User: The target is thiamine-monophosphate kinase from Acetobacteraceae.

Target sequence: MGSVSPGQAIRRTGASAGDGLWVSGTIGDGALGLRVLQGKLTDPTGHLAQRYRLPQPRVGLPLYGLASAALDVSDGLVQDAGHLARGSGLHVRLEADLVPLSDAARAQGRGWLETCLTGGDDYEILLAVPPEHEQKLMTRPLLETPYGDVPVTRIGRFEAGPVGVSVVDRNGASLNFKANGWSHL

Starting antibody Fv, each chain numbered sequentially: VH: EVQLVESGGGLVKPGGSLRLSCAASGFTFSDYRMHWVRQAPGKGLEWVSSIYPDTDEKYYADSVKGRFTISRDNSGNSLFLQMNSLRVEDTAVYYCARGGRLSFGLIGLRGISNWGQGTLVTVSS VL: QSVLTQTPSASGTPGQRVTISCSGSRSIIRFLKIYWFQQFPGAAPQLLIYRDANRHSGVPARFSGSKSDTSASLAISGLRSEDEAHYYCAARDSDTKTWVFGGGTKVTVL

Predicted starting complex, target first:
Amino acid sequence: MGSVSPGQAIRRTGASAGDGLWVSGTIGDGALGLRVLQGKLTDPTGHLAQRYRLPQPRVGLPLYGLASAALDVSDGLVQDAGHLARGSGLHVRLEADLVPLSDAARAQGRGWLETCLTGGDDYEILLAVPPEHEQKLMTRPLLETPYGDVPVTRIGRFEAGPVGVSVVDRNGASLNFKANGWSHL
Amino acid sequence: EVQLVESGGGLVKPGGSLRLSCAASGFTFSDYRMHWVRQAPGKGLEWVSSIYPDTDEKYYADSVKGRFTISRDNSGNSLFLQMNSLRVEDTAVYYCARGGRLSFGLIGLRGISNWGQGTLVTVSS
Amino acid sequence: QSVLTQTPSASGTPGQRVTISCSGSRSIIRFLKIYWFQQFPGAAPQLLIYRDANRHSGVPARFSGSKSDTSASLAISGLRSEDEAHYYCAARDSDTKTWVFGGGTKVTVL
């Protein structure tokens, strides 16, 4: 018997200090798409509204032997990174300027960055990737699946320290976000 | 088999306090969001509170904020609701409910999936 | 912010199709995913439909969920006497992480 429990290999609690924080696809389209549908944002190509209505679920990802922990981004990137951090008893440093945004999201301008990072409904995958496995991803930042290649991006790192998440800009300065529970429903 | 068993209901006067418990079994309790949902006699369902596997992440309905505190003991597979400053309108059957698993691959999207039998809280002079 | 509104009752004879509606503000129904629960007298609720149209494990195919921009619906085709129950819609606001339930619909099988 080669494998005892395939579904037990990757949980939200398995990260170690030094692991990279990686995310699939792009972040923020769900949150911005909701604002488009509420009439609070324009979406000339329709991409944002479509991503909100028809999320692209990330199924079939080959995470065994690559990721030490994983979690869907459903409640918001910063909040779900917090679940990974607290699940492993670690600090996560999240580098806001590394977070992959779609062209449609970038076109809205930097004033929407907080909404992208704290809003829900992305359905991308957050990963903790041990340093020994990061070399492959640094060379070819894709996960191959039966349904096509899924891009992945390193957006931060797991560290020893106070349990929780810090969000920093490209200069290392902390970004303070308002409560991520704001809703316009 | 998933089982949720509530206890701690009873009769209490307005302004009083009561602590509800829920014993969970048949699943990995520490992976799931948990909820309290109540139903006043002859009325519909009302969500009361949720707690994530991370005990610092708690959410409340406006009607109970500041009076009720949700908590959990992951090693003891138990969920709790501390109810203070009780009012007549808090009279209800209180259900313990299992929410979505904190996981990846969209498996946890079912929301509130499994419910206990409920425990009755009656607030009356 | 609007609550979810359900018609209080619906009825049908065995074999008929019954549809239960759940409405709210356009921002709630149009944007939030809708869940449906069944509750028999004296019992706890049970999940039927999650995220608009997905049947929970073990739920018969005669139960179906759908949604338009202004309302969500639960349809029961081939109505049976054991379908007599209360039915509740619910939604989760992913920004505030809170839930709201509709007022419920009593389905009577004549």
């Amino acid at each position: 018997m080669g494998s005892v429990s395939p579904g037990q290999a990757i949980r939200r609690t398995g990260a170690s200090a030094g692991d990279g924080l990686w995310v699939s696809g792009t972040i923020g389209d769900g949150a911005l798409g909701l604002r488009v549908l509420q009439g609070k944002l324009t979406d000339p190509t329709g991409h944002l509204a479509q991503r909100y209505r028809l999320p692209q679920p990330r199924v079939g990802l080959p995470l065994y032997g690559l990721a030490s922990a994983a979690l869907d981004v459903s409640d918001g990137l910063v909040q779900d990174a917090g679940h990974l951090a607290r699940g492993s008893g670690l600090h996560v440093r999240l580098e806001a300027d590394l977070v992959p945004l779609s062209d449609a999201a970038r076109a809205q301008g930097r004033g929407w960055l907080e909404t992208c990072l704290t809003g829900g409904d992305d359905y991308e995958i957050l990963l903790a990737v041990p340093p020994e496995h990061e070399q492959k991803l640094m060379t070819r930042p894709l996960l191959e699946t039966p349904y096509g290649d899924v891009p992945v991006t390193r957006i931060g790192r797991f560290e020893a320290g106070p349990v929780g998440v810090s969000v920093v800009d490209r200069n290392g300065a902390s970004l303070n976000f308002k409560a991520n529970g704001w809703s316009h429903l | 088999e998933v089982q949720l068993v509530e206890s701690g209901g009873g009769l209490v006067k307005p302004g009083g306090s009561l602590r509800l418990s829920c014993a969970a079994s048949g699943f990995t309790f520490s992976d799931y969001r948990m909820h309290w949902v109540r139903q006043a006699p002859g009325k519909g369902l009302e969500w009361v509170s949720s707690i994530y596997p991370d005990t610092d992440e708690k959410y409340y309905a406006d009607s109970v904020k500041g009076r009720f505190t949700i908590s959990r003991d992951n090693s003891g597979n138990s969920l709790f609701l501390q109810m203070n400053s009780l009012r007549v309108e808090d009279t209800a059957v209180y259900y313990c409910a299992r929410g979505g698993r904190l996981s990846f691959g969209l498996i946890g999207l079912r929301g509130i999936s499994n419910w206990g039998q409920g425990t009755l809280v009656t607030v009356s002079s | 912010q609007s609550v979810l509104t359900q018609t209080p009752s619906a009825s049908g004879t065995p074999g008929q199709r019954v549809t239960i509606s759940c409405s709210g503000s356009r921002s709630i129904i149009r944007f939030l995913k809708i869940y449906w629960f069944q509750q028999f007298p004296g019992a706890a609720p049970q999940l039927l439909i999650y995220r608009d149209a997905n049947r929970h494990s073990g739920v018969p195919a005669r139960f179906s969920g759908s949604k338009s921009d202004t309302s969500a619906s639960l349809a029961i085709s081939g109505l049976r006497s054991e379908d007599e129950a209360h039915y509740y819609c619910a939604a989760r606001d992913s920004d505030t992480k809170t839930w709201v339930f509709g007022g419920g619909t009593k389905v009577t099988v004549l």

Reply: All structures and outcomes here are model predictions, untested by experiment.

User: Evaluate heavy D31→G with heavy E57→L against the starting design.

Reply: The pair probably underperforms it by far, so the start remains the running best. Heavy D31 forms salt bridges with target R11 and R12, while heavy E57 pairs with R86 and hydrogen-bonds to Q79 and H83. The variant has no reliable pose, perhaps because removing both acids leaves this arginine-rich surface poorly matched.

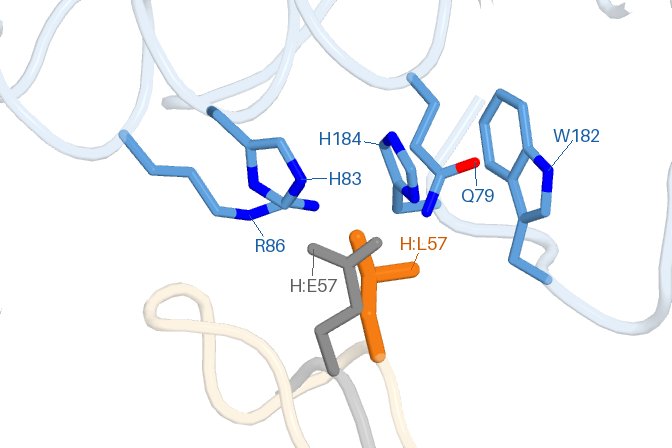
Heavy E57→L near target Q79, H83 and R86, with the old side chain gray, the new orange and target residues blue. The close-ups each come from a single predicted structure, whose polar contacts are dashed; the text follows the consensus of the predictions, so the two can differ.

User: Should heavy S103→G with heavy F104→P be avoided?

Reply: No, predicted binding improves, making this the running best. Heavy G103 keeps the backbone hydrogen bond to target D72. Heavy P104 still meets target I10, A70 and I125, though not L63 or L71. Flexible glycine beside rigid proline may suit this CDR-H3 turn, but their contributions can't be separated.

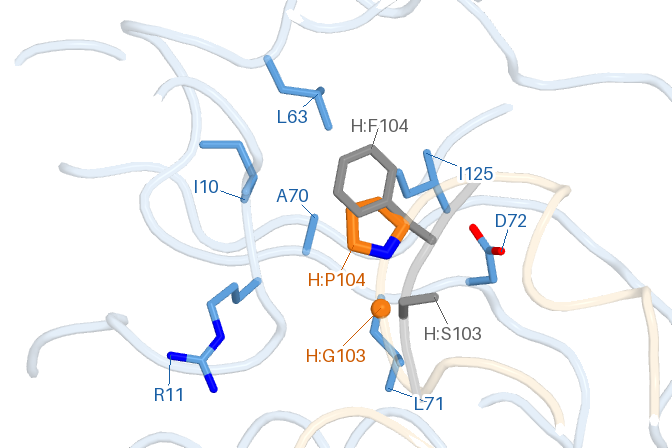
Heavy S103→G and F104→P near target I10, A70, D72 and I125.

User: Do heavy T55→G, E57→Y and R110→F reduce binding?

Reply: No, they increase it in the model, and all carry forward. Heavy position 57 trades a hydrogen bond to target Q79 for ring contacts with Q79 and H83, plausibly a closer fit. Heavy 55 and 110 make no lasting contact before or after. Heavy D56 takes over the target R86 salt bridge from heavy D54, which now pairs with R12.

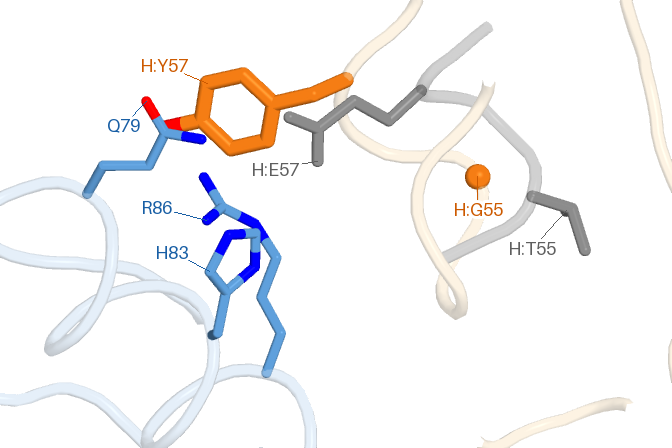
Heavy E57→Y and T55→G near target Q79, H83 and R86.

User: How does binding shift, if at all, with heavy D56→T and P104→Y?

Reply: It is predicted to shift downward, so neither stays. Heavy T56 hydrogen-bonds to target R86 but cannot keep aspartate's salt bridge. Heavy Y104 reaches target L63 and I125 while leaving I10. Lost charge pairing may outweigh the added hydrophobic contact.

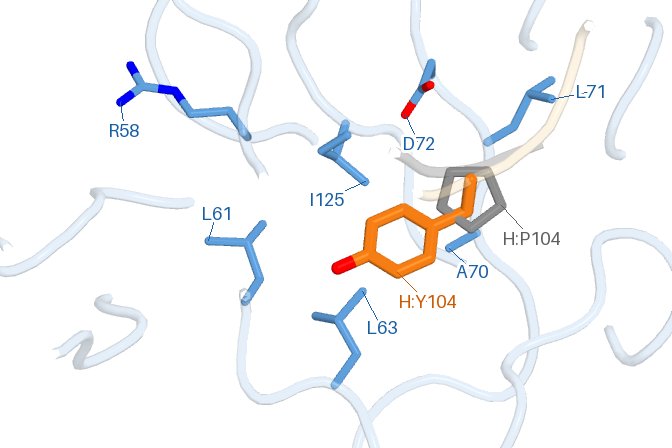
Heavy P104→Y near target L63, A70 and I125.

User: Evaluate heavy K58→I with light F31→W.

Reply: This probably outperforms the running best, and replaces it. Light W31 keeps phenylalanine's contacts with target L34 and Q38 and its backbone hydrogen bond to target Y52, and adds L37. The larger ring may cover this helical patch better. Heavy 58, previously without steady contact, just grazes target L185, though it could also contribute.

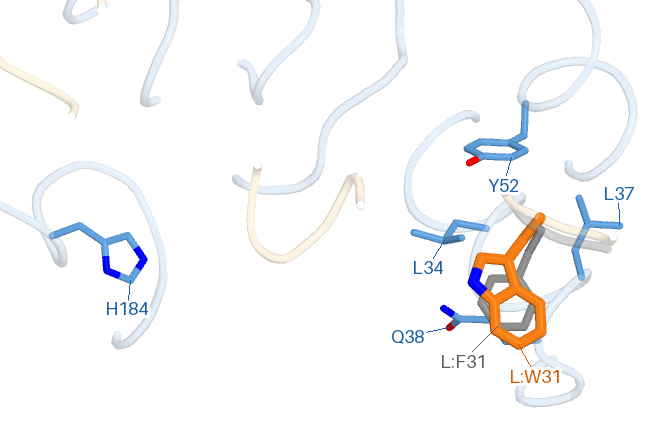
Light F31→W near target L34, L37, Q38 and Y52.

User: Should heavy Y52→Q with heavy L102→Y be avoided?

Reply: Yes, predicted binding drops sharply. Heavy Q52 hydrogen-bonds to target D75 and Q79 but lacks the ring that rested against D75 and H83. Heavy Y102 gains hydrogen bonds to D75 and H83 while losing leucine's contact with R12. New polar bonds apparently don't make up for the original fit.

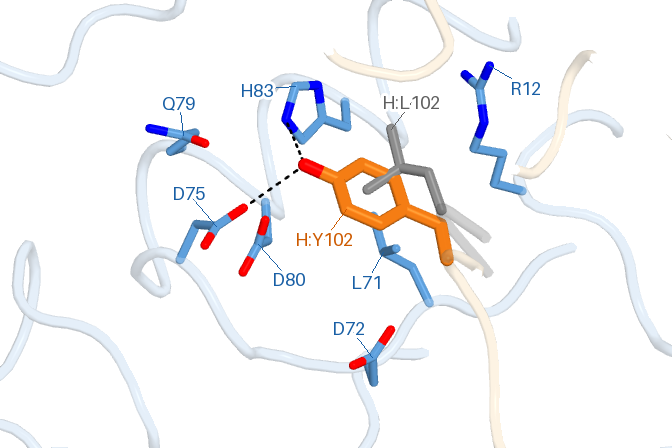
Heavy L102→Y near target R12, L71, D75 and H83.

User: Do heavy Y57→M and light W31→S reduce binding?

Reply: Yes, greatly, in the prediction. In the running best, heavy Y57 lies against target Q79, H83, G181 and W182 and hydrogen-bonds to the G181 backbone; methionine retains only H83. Light S31 keeps its backbone bond but loses target L34, L37 and Q38. Both patches seem to favor broad rings.

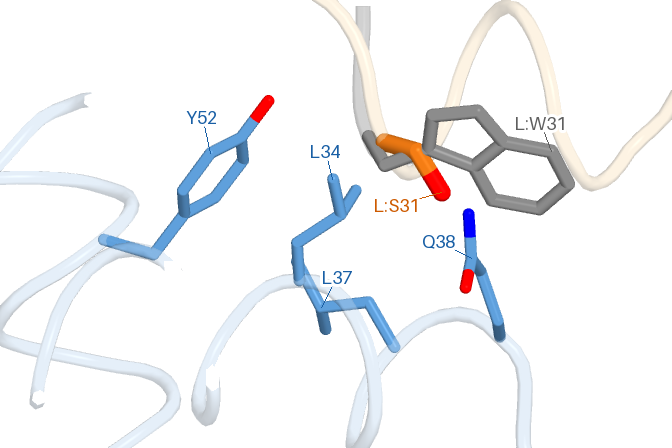
Light W31→S near target L34, L37, Q38 and Y52.

User: How does binding shift with heavy P53→Y, heavy G103→W and light K97→H?

Reply: It is expected to fall steeply. Originally, heavy P53 brushes target R12, heavy G103 bonds backbone to backbone with D72, and light K97 rests against D75. The model cannot place the variant with confidence. Tryptophan may crowd the turn, but any of these changes could be responsible.

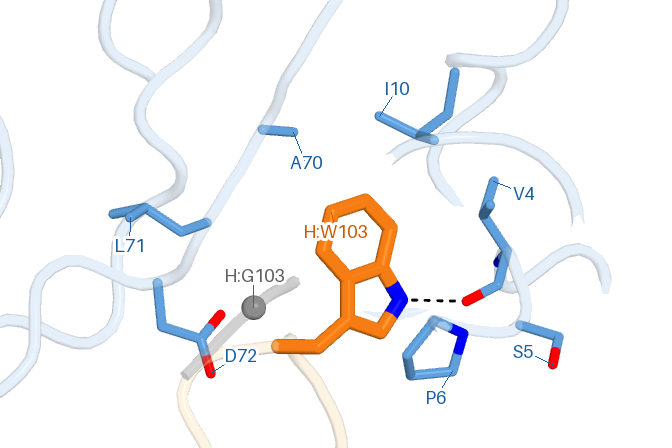
Heavy G103→W near target I10, A70, L71 and D72.

User: Evaluate heavy D54→W, I107→P and F110→G.

Reply: They probably underperform the running best. Heavy W54 spreads across target R12, T13, R86 and G87 but gives up the R12 salt bridge. Heavy P107 meets target P57 and Y123, which heavy L106 loses, so that contact merely changes hands. Heavy 110 still has no steady partner.

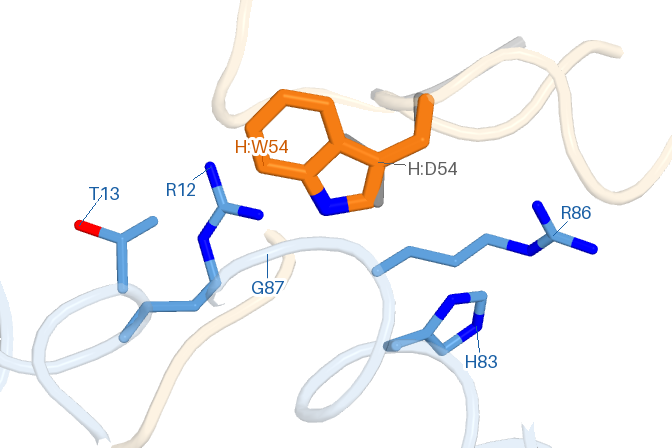
Heavy D54→W near target R12, T13, R86 and G87.

User: Should heavy G105→R with light K97→L be avoided?

Reply: Yes, modelled binding is much weaker, and no dependable pose emerges. Heavy G105 normally hydrogen-bonds through its backbone to target D72, where arginine may not fit despite its complementary charge. Light K97→L also removes a positive charge beside target D75.

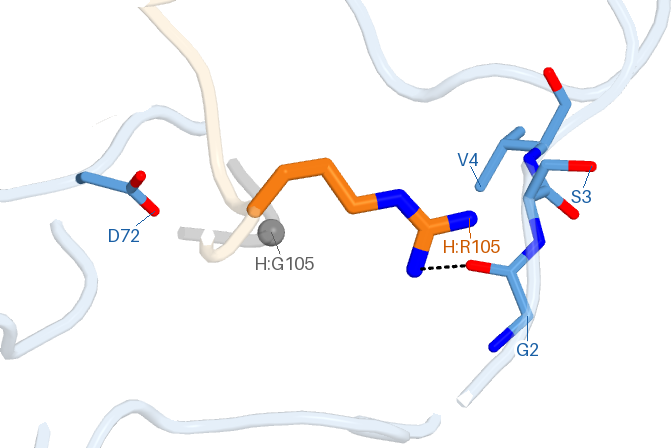
Heavy G105→R near target G2, S3, V4 and D72.

User: Do heavy Y52→R and P104→L reduce binding?

Reply: Yes, a large loss is predicted. Heavy R52 gains salt bridges with target D75 and D80, but the antibody shifts position. Heavy L104 meets target Q8 instead of I10 and A70, and heavy G105 loses its bond to D72.

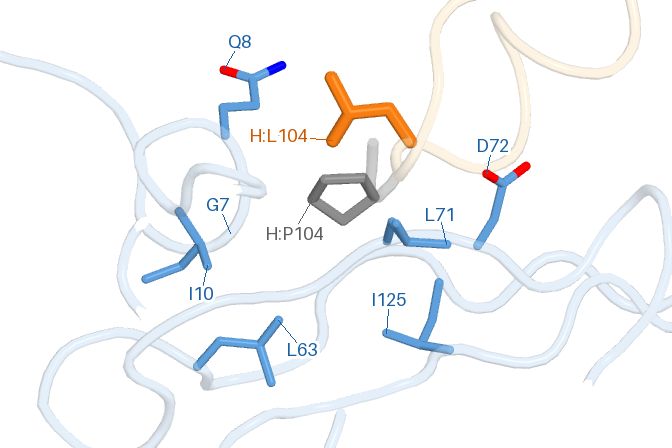
Heavy P104→L near target Q8, I10 and D72.

User: How does binding shift when heavy Y52→R comes with heavy P104→F?

Reply: It again shifts far downward in the model. Heavy R52 pairs with target D75, but the pose moves, and heavy F104 leaves I10 and A70, making a backbone bond to D72. The starting design accommodates phenylalanine here, which casts suspicion on the shared arginine without isolating it.

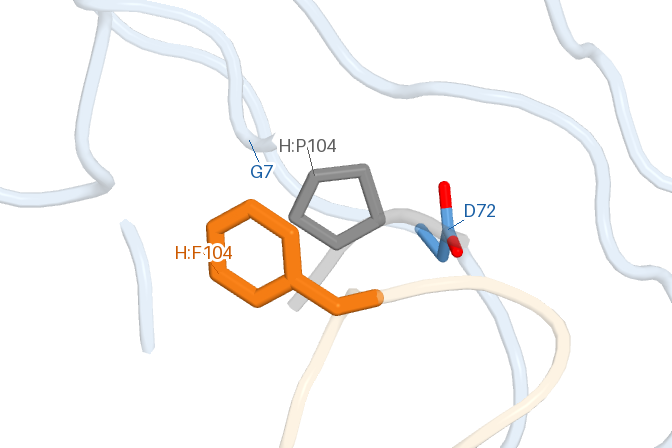
Heavy P104→F near target G7 and D72, with the old binder laid onto the new pose.

User: Evaluate heavy D54→W with heavy I107→N.

Reply: This probably falls short of the running best. Heavy W54 again trades the target R12 salt bridge for broader contact, and heavy N107 loses isoleucine's faint touch on D72. Both W54 variants also lose heavy G103's backbone pairing with D72. Aspartate looks preferable, although heavy 107 changes in both.

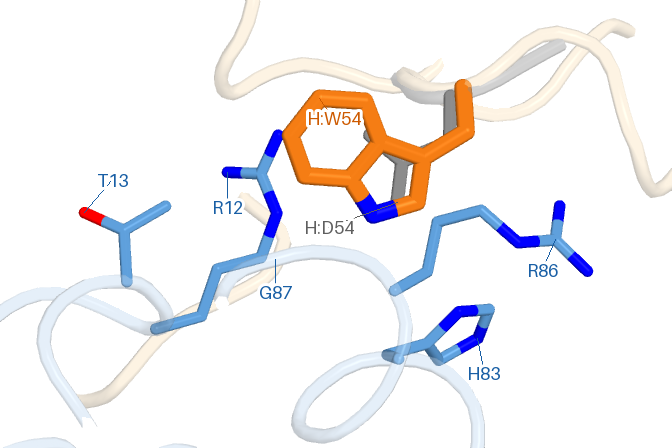
Heavy D54→W beside target R12, T13, H83 and R86.

User: Should heavy D31→W with heavy G103→V be avoided?

Reply: Yes, computed binding drops heavily, and the pose moves. Heavy W31 loses the salt bridges to target R11 and R12 and finds no stable replacement. Heavy V103 only skims D72, and heavy G105 loses its bond there, suggesting that a branched side chain disturbs the turn.

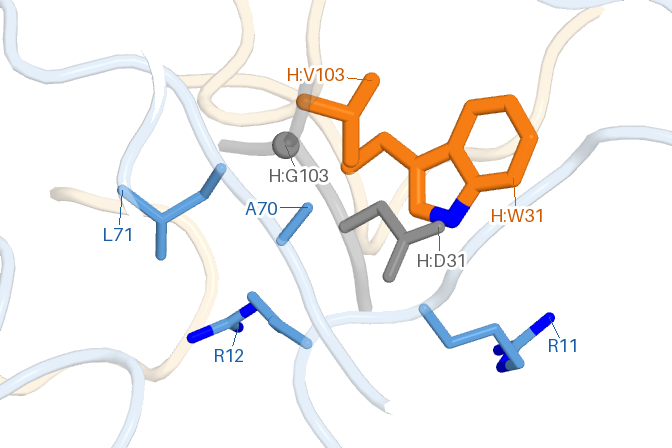
Heavy D31→W and G103→V near target R11, R12, A70 and L71.

User: Do heavy Y59→R and L109→I reduce binding?

Reply: Yes, they are predicted to reduce it. Heavy 59 swaps a marginal contact with target Q79 for one with W182, and heavy I109 meets Y123 as leucine does. Light K97 loses contact with target D75, but the contacts offer no clear explanation.

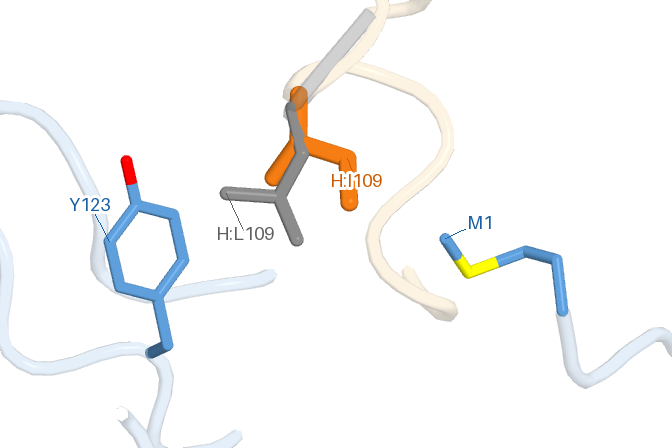
Heavy L109→I near target M1 and Y123.

User: How does binding shift with heavy D56→Q, heavy L106→Y and light W31→I?

Reply: It is expected to shift far downward. Heavy Q56 stays against target R86 without the salt bridge. Heavy Y106 keeps target P57 and D72 but loses Y123, and light I31 loses target L34. Losses at separate patches probably add up.

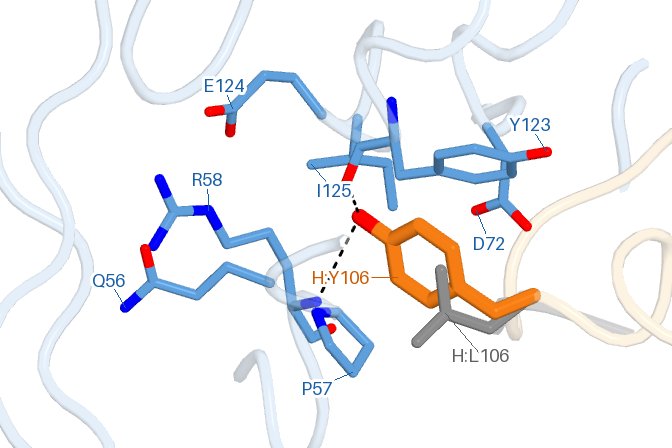
Heavy L106→Y near target P57, D72 and Y123.

User: Which design is best overall?

Reply: The one from step five, with a confidently modelled interface and far better predicted binding than the start. It carries heavy T55→G, E57→Y, K58→I, S103→G, F104→P and R110→F, plus light F31→W.

Its sequence: VH: EVQLVESGGGLVKPGGSLRLSCAASGFTFSDYRMHWVRQAPGKGLEWVSSIYPDGDYIYYADSVKGRFTISRDNSGNSLFLQMNSLRVEDTAVYYCARGGRLGPGLIGLFGISNWGQGTLVTVSS VL: QSVLTQTPSASGTPGQRVTISCSGSRSIIRWLKIYWFQQFPGAAPQLLIYRDANRHSGVPARFSGSKSDTSASLAISGLRSEDEAHYYCAARDSDTKTWVFGGGTKVTVL

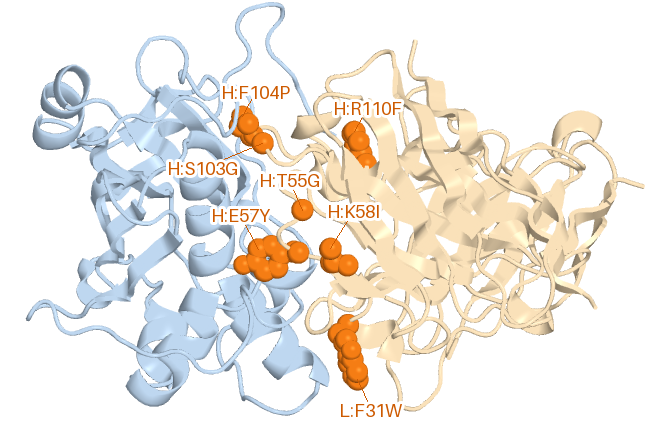
The whole final complex, with the target pale blue, the binder pale orange and side chains that differ from the start as orange spheres.

User: What does this target want from a binder?

Reply: The predictions favor acids at heavy 31, 54 and 56, facing target R11, R12 and R86, and positive residues at heavy 33 and light 92 and 97 around target D75. They favor aromatic rings at heavy 52 and 57 beside target H83, and tryptophan at light 31 against target L34 and L37.

In CDR-H3, they favor a compact glycine-proline-glycine turn at heavy 103 to 105, bonding through its backbone to target D72. Leucines flank it, with heavy 102 on target L71 and heavy 106 and 109 on Y123.

They disfavor enlarging the turn's glycines, removing those acids or replacing those rings, even for new hydrogen bonds or salt bridges. Because every step combines changes, each single-position preference remains an inference.